Interviewer: A tryptophan on a strand, with its broad aromatic face, marks this site on a zinc finger CGNR domain-containing protein from Mycobacteriaceae.

The target is: MSPTSTSSHSSEPLPILLANTVSIARGRVEDALADPSKVNGWVGTTGEQFALFPPPSSTEHIDESDAVRLVSLRDAVRRLAAEKTRDPRTLGQSPVTDVATATSILNASAALGSVWPELQWHGPEAFRRDVWADGTYVDALTTIIARQTMELMTSPQWDRLRPCLAPGCAYFFVKDHLRRQWCAAACGNRARVARHAQRHSTD

The starting binder, a nanobody, is: QVQLQESGGGLVQPGGSLRLSCAASGSSISINLMGWYRQAPGKQRELVAAIFISGSTYYADSVKGRFTISRDNAKNTVYLQMNSLKPEDTAVYYCTAVSKEERRQYWGQGTQVTVSS

Modelled complex:
Amino acid sequence: MSPTSTSSHSSEPLPILLANTVSIARGRVEDALADPSKVNGWVGTTGEQFALFPPPSSTEHIDESDAVRLVSLRDAVRRLAAEKTRDPRTLGQSPVTDVATATSILNASAALGSVWPELQWHGPEAFRRDVWADGTYVDALTTIIARQTMELMTSPQWDRLRPCLAPGCAYFFVKDHLRRQWCAAACGNRARVARHAQRHSTD
Amino acid sequence: QVQLQESGGGLVQPGGSLRLSCAASGSSISINLMGWYRQAPGKQRELVAAIFISGSTYYADSVKGRFTISRDNAKNTVYLQMNSLKPEDTAVYYCTAVSKEERRQYWGQGTQVTVSS
Repeated sequence: MSPTSTSSHSSEPLPILLANTVSIARGRVEDALADPSKVNGWVGTTGEQFALFPPPSSTEHIDESDAVRLVSLRDAVRRLAAEKTRDPRTLGQSPVTDVATATSILNASAALGSVWPELQWHGPEAFRRDVWADGTYVDALTTIIARQTMELMTSPQWDRLRPCLAPGCAYFFVKDHLRRQWCAAACGNRARVARHAQRHSTD
Repeated sequence: QVQLQESGGGLVQPGGSLRLSCAASGSSISINLMGWYRQAPGKQRELVAAIFISGSTYYADSVKGRFTISRDNAKNTVYLQMNSLKPEDTAVYYCTAVSKEERRQYWGQGTQVTVSS
């Protein structure tokens, strides 16, 4: 049987995937983390990309405080991304109004859980996992993402961060290629269509 | 310096029950997570069940509804009640414990569980 056809090769770092839980649909801001149920869905899908030990229980319920902490981190990441890129977009802006507050949220998130890396050696192969030993799965995940955000922000990749300026996009992306202008092909298509329409709307 | 001592393994008929115990001793360090792995011949070790000091639990899908993990925090002891045992449950069961203070995972020596008629 062939492997799943689900696109699982996103090139964006996890902090940017978290930032991109804010989107625009038909002129309205959409939030993939709008309530604890949606947070649970995102965490479940995103958790498949980690080797967390122990894994989340299928019966675990996400309480509101865990969801709020993850959303606060997302909003801080979006605020700092907007600062770094001088983001000109007006829809989808983070509710965090200043860099100092966003930085404080990031630092608190990185200190939130007791999480550490572990290397497992199995013959010629090595696997990494993240171990968490108290608190909740969601707080462990929030901690990991916050620390990865700090790694991103202190790496050369941070200088390649761009807002996607296609009409109706709220996403950020890291340029992995000098010619990349959009977070996705669909955004490039919308930009080309909009440019064409603009040229023909003036006589 | 945490040492784990397992007990309760043995031979049981299909449909039967066993209760495994594992006591952690040595250091006064708090044990945040305790659990059980199993390894059948020729197979990799798999996590069966785990329990946090808070009481939160994890179960592998293959044992849900049949196995129950519990712990006595005062005794640093974890228990695995195994009901409705199947031949597929035959394995060496290893106790494990995680200390966040030491950032270490400890292992027991294993106890054999055999489900056979």

How should we read its variants?

Designer: Every structure and outcome here is a model's prediction, plausible but untested by experiment. Numbering runs sequentially along each chain, without an antibody scheme. Each variant is compared with the baseline, the best design so far.

Interviewer: What does F52R/Q105R do?

Designer: Predicted binding is much stronger, and this becomes the baseline. In CDR2, Phe52 lies against the target's Pro54, Trp132, Ala133 and Asp134. Arg52 stays against Trp132 and Ala133 and hydrogen-bonds to the backbone of Pro54 and Trp132, which a phenyl ring cannot do. In CDR3, position 105 trades a hydrogen bond to target Arg129 for a salt bridge with Glu118. The binder also shifts, and neither mutation can take sole credit.

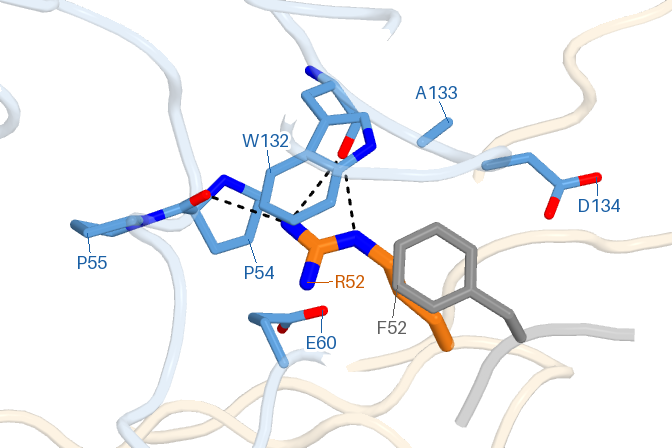
F52R is shown with the old side chain gray, the new one orange, and target residues including Pro54, Trp132 and Ala133 blue. Throughout, dashed lines are the polar contacts of just the one model drawn; the text counts only contacts that most of the models share.

Interviewer: How does T57L/R103E compare?

Designer: It is predicted to impair binding severely. In the baseline, CDR2's Thr57 grazes target Ser57, while CDR3's Arg103 rests on target Trp116. The variant cannot be placed reliably, so its contacts are unknown. An aromatic face attracts positive charge, which may make glutamate a poor substitute.

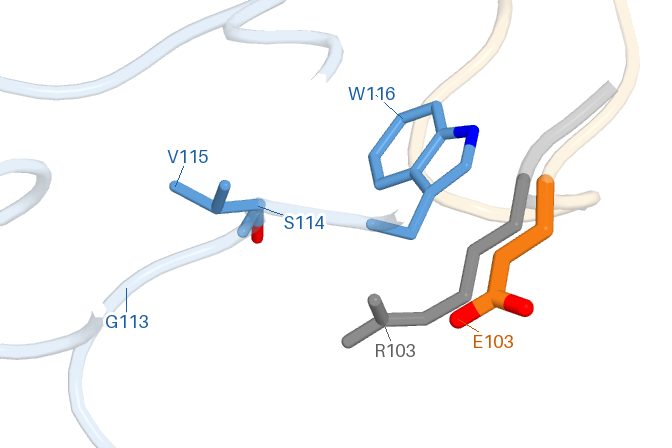
R103E is laid onto the earlier pose, beside target Ser114, Val115 and Trp116.

Interviewer: And N32Y/R52F?

Designer: Predicted binding is far weaker. CDR1's Asn32 touches target Ala133 and hydrogen-bonds to Asp134, whereas Tyr32 finds no lasting partner. Phe52 meets target Pro54, Trp132 and Ala133 but lacks arginine's backbone bonds. Either loss of polar contact could contribute.

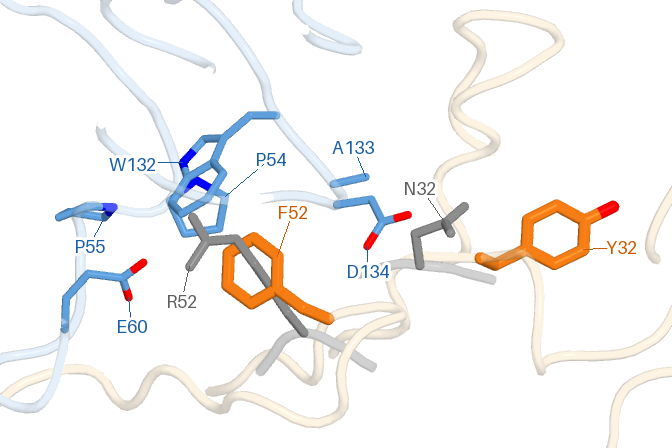
R52F and N32Y appear with target Pro54, Trp132, Ala133 and Asp134.

Interviewer: What about I53F/R103M?

Designer: That pair is expected to reduce affinity sharply. Binder position 53, in CDR2, only brushes target Asp134 with either side chain. Met103 still lies on target Trp116, but without a positive charge. Farther away, framework Tyr37 and Gln39 lose hydrogen bonds to target Gln120 and the His122 backbone, so the cause may not be local.

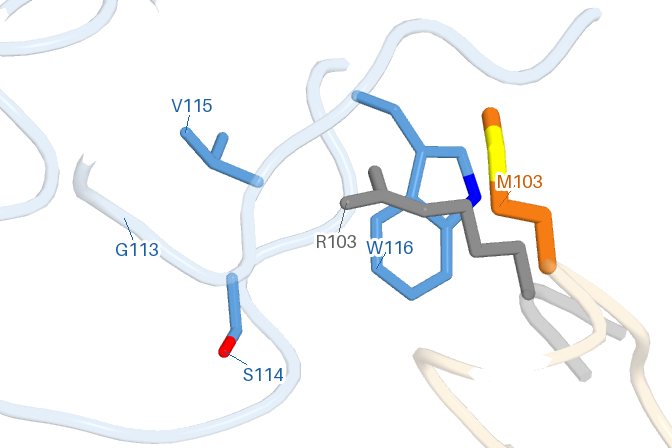
R103M is shown near target Ser114, Val115 and Trp116.

Interviewer: What happens with L33V/R52T?

Designer: Predicted binding is about the same, so the baseline stays. In CDR1, Leu33 contacts target Pro54 and Ala133, while the shorter Val33 contacts Phe53 and Pro54. Thr52 gives up the backbone bonds and hardly reaches Pro54. Meanwhile, binder Ala50 and Val98 settle against target Phe53, so new nonpolar packing may offset the lost bonds.

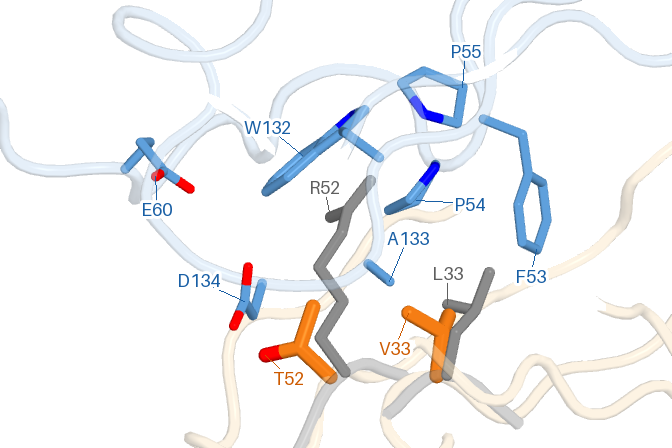
L33V and R52T appear with target Phe53, Pro54, Trp132 and Ala133.

Interviewer: Where does A50Y/R105H land?

Designer: It is inferior by the score. In CDR2, Tyr50 keeps alanine's contact with target Pro54 and adds a hydrogen bond to the Pro55 backbone. His105 touches target Phe53 and replaces the Glu118 salt bridge with a hydrogen bond. The binder moves and its Asn32 leaves target Asp134, but the contacts don't single out a cause.

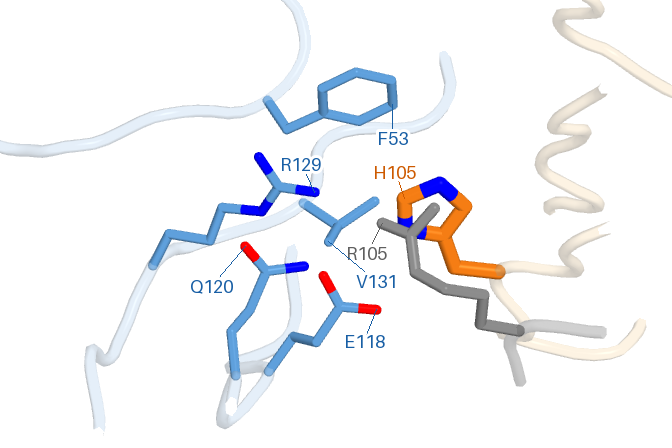
R105H is shown among target Phe53, Glu118, Gln120 and Arg129.

Interviewer: What comes of K100F/R103L, both in CDR3?

Designer: Together they are predicted to weaken binding greatly. The baseline's Lys100 lies along target Ser114 and Trp116 and forms a salt bridge with Asp134, while its Arg103 also leans on Trp116. No dependable arrangement emerges for the variant. Both replacements are hydrophobic and uncharged, which suggests that this patch needs more than greasy bulk.

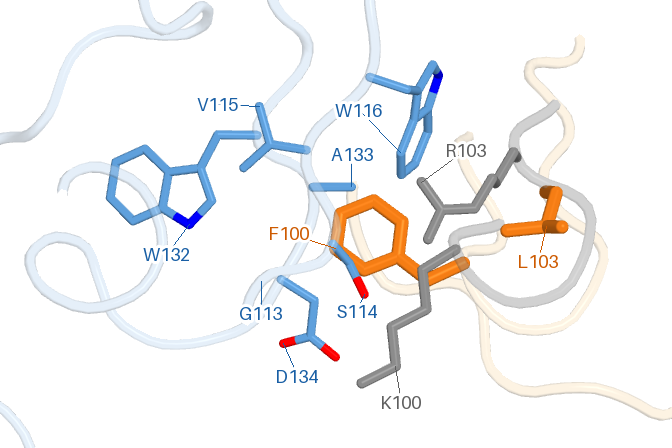
R103L and K100F are laid onto the earlier pose, near target Ser114, Trp116 and Asp134.

Interviewer: And R52L/I53N, in CDR2?

Designer: Predicted binding is much weaker, and the model cannot settle on a placement. Leucine's side chain cannot donate the hydrogen bonds that Arg52 gives the target backbone. Binder Ile53 only skims target Asp134, though its replacement could still matter.

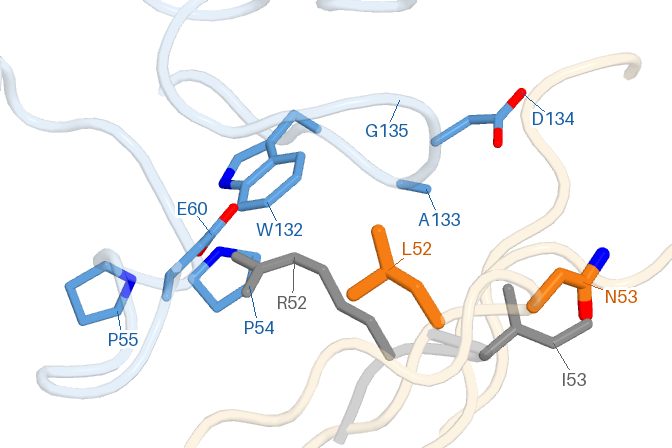
R52L and I53N appear with target Pro54, Trp132 and Asp134.

Interviewer: How does V98M/R103F fare?

Designer: It is expected to reduce affinity steeply. In the baseline, CDR3's Val98 fits against target Trp116 and Ala133, sharing the tryptophan with binder Arg103. The new complex is too uncertain to read. A longer methionine might crowd that spot, or the missing charge might be responsible.

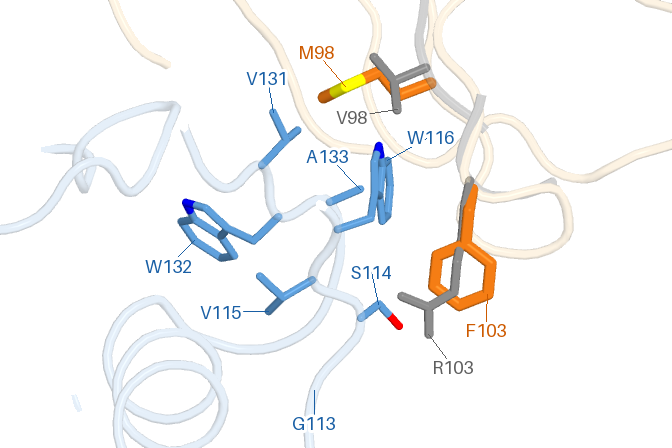
V98M and R103F are shown with target Trp116, Val131 and Ala133.

Interviewer: What about L33V/R105Y?

Designer: Predicted binding is essentially unchanged, and the pair is not kept. Val33 retains leucine's contacts with target Pro54 and Ala133 and adds Phe53. Tyr105 loses the salt bridge but spreads its ring against target Phe53, Glu118 and Val131. Binder Asn32 lets go of target Asp134, so packing gains may balance polar losses.

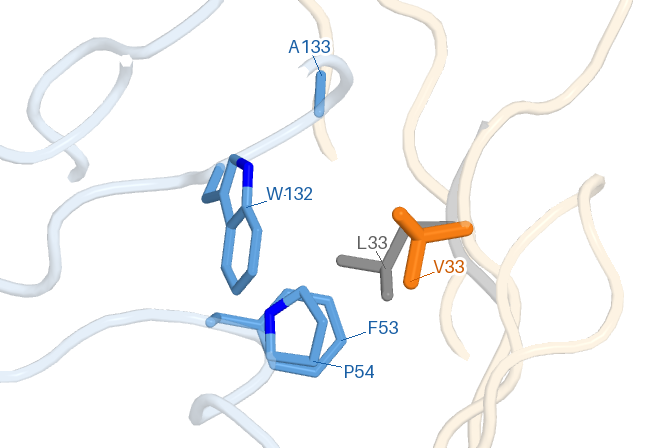
L33V appears beside target Phe53, Pro54, Trp132 and Ala133.

Interviewer: What does Y58V do?

Designer: This single mutation is predicted to impair binding heavily. CDR2's Tyr58 rests against target Pro54 and Pro55, whereas valine scarcely reaches Pro55 and Ser57. Aromatic rings pair well with proline rings, and a small branched side chain probably cannot supply that surface.

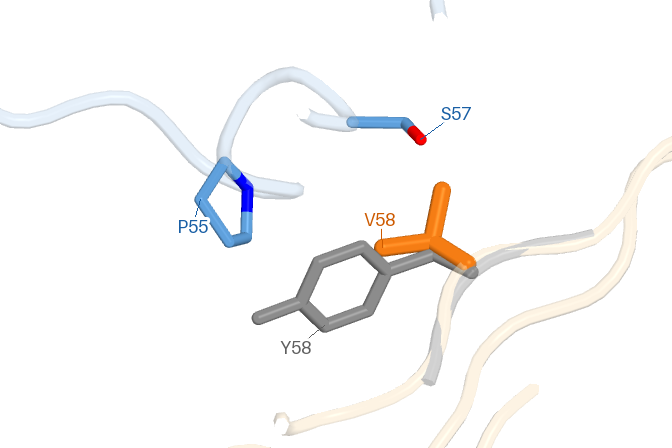
Y58V is shown near target Pro55 and Ser57, with the old binder laid onto the new pose.

Interviewer: And R105G?

Designer: Expected affinity holds about level, and the baseline keeps arginine. The salt bridge disappears, but Gly105 hydrogen-bonds to target Glu118 through its backbone. The binder repositions, bringing framework Tyr37 and Arg45 against target Phe127. The salt bridge therefore seems dispensable.

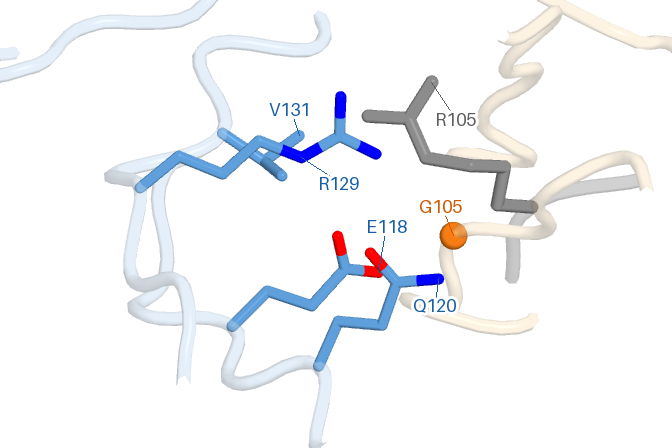
R105G appears with target Glu118, Gln120, Arg129 and Val131.

Interviewer: How does Y58D turn out?

Designer: It is far inferior by the score. Asp58 loses tyrosine's contacts with both target prolines and only grazes Trp132, while binder Leu33 comes away from target Pro54. With both a small nonpolar residue and a small charged one faring poorly, the missing tyrosine ring is the likely common cause.

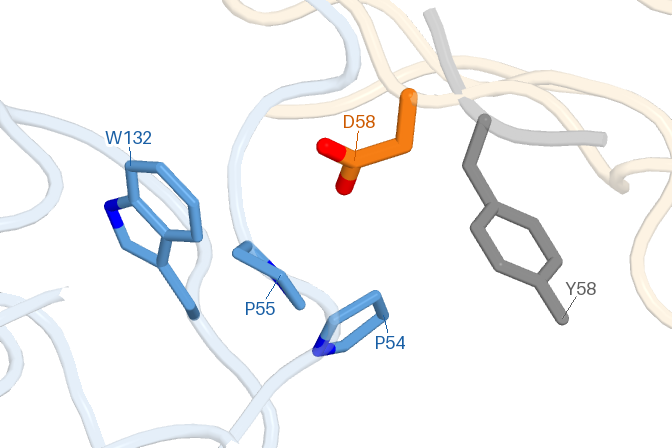
Y58D is shown with target Pro54, Pro55 and Trp132.

Interviewer: What follows from R52K/S56L?

Designer: Predicted binding is far weaker. Lys52 keeps the charge and lies along target Trp132, Ala133 and Asp134, but bonds to the backbone of Gly135 instead of Pro54 and Trp132. Also in CDR2, Leu56 loses serine's hydrogen bond to target Glu60 and puts a nonpolar group near that acid. Either change could be costly.

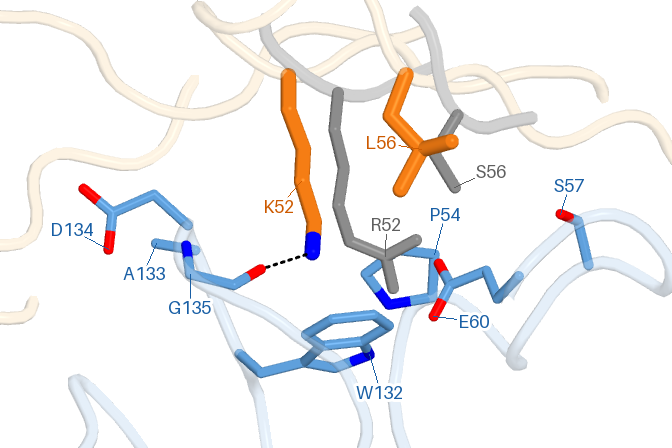
R52K and S56L appear with target Glu60, Trp132, Asp134 and Gly135.

Interviewer: And R52N/R103K?

Designer: The pair is predicted to weaken binding drastically, leaving no trustworthy pose. Asparagine may be too short to reproduce Arg52's bonds to the target backbone, and lysine lacks the flat guanidinium group that Arg103 can offer target Trp116. Their effects cannot be separated here.

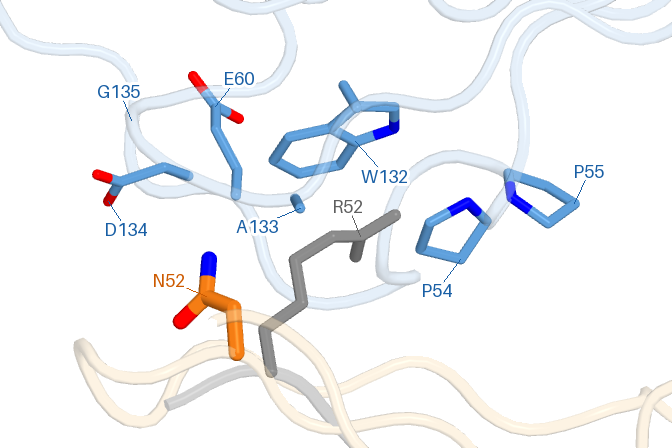
R52N is shown near target Pro54, Trp132, Ala133 and Asp134.

Interviewer: What does L33V do alone?

Designer: It is predicted to improve binding, and it joins the baseline. Val33 keeps leucine's contacts with target Pro54 and Ala133 and adds Phe53. Binder Arg52 gains a bond to the target's Ala133 backbone, and framework Leu47 reaches target Pro55, although binder Asn32 loses its contacts with Ala133 and Asp134. The smaller side chain may let the surfaces sit closer. In hindsight, R52T and R105Y may each have cancelled this benefit.

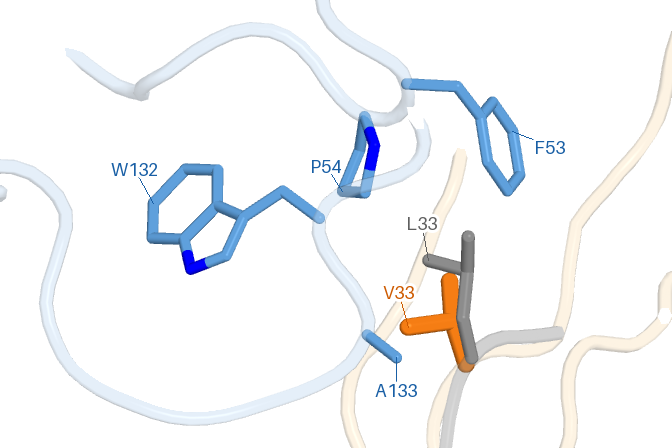
L33V is shown with target Phe53, Pro54, Trp132 and Ala133.

Interviewer: Which design is best overall?

Designer: The one carrying L33V/F52R/Q105R. Its predicted binding is much stronger than the starting nanobody's, and its interface is modelled with confidence.

Its sequence is: QVQLQESGGGLVQPGGSLRLSCAASGSSISINVMGWYRQAPGKQRELVAAIRISGSTYYADSVKGRFTISRDNAKNTVYLQMNSLKPEDTAVYYCTAVSKEERRRYWGQGTQVTVSS

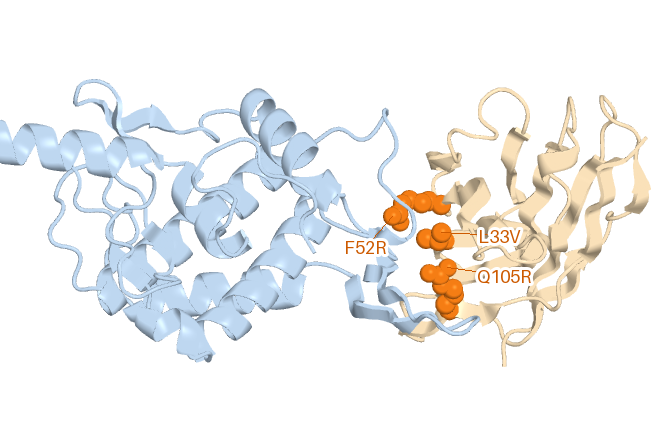
The whole final complex shows the target in pale blue and the binder in pale orange, with the L33V/F52R/Q105R side chains as orange spheres.

Interviewer: So what does this target want from a binder?

Designer: The predictions favor close packing around the target's Phe53, Pro54 and Pro55. That means a compact valine at binder position 33 and a tyrosine ring at 58, with binder Tyr37, Leu47, Ala50, Thr96 and Val98 gathered around the phenylalanine. At binder position 52 they favor arginine, which can hydrogen-bond to the target backbone around Trp132.

In CDR3, they favor keeping Val98 and Arg103 against target Trp116, and Lys100 paired with target Asp134. Arg103 sits near the like charge of target Arg147, yet every variant replacing it has much weaker predicted binding, though always alongside another mutation. Binder position 105 is more tolerant, accepting even glycine.

The clearest thing to avoid is a small side chain at 58. More tentatively, the predictions argue against swapping the binder's polar contacts at 52, 56 and 100, or its arginine at 103, for hydrophobic bulk.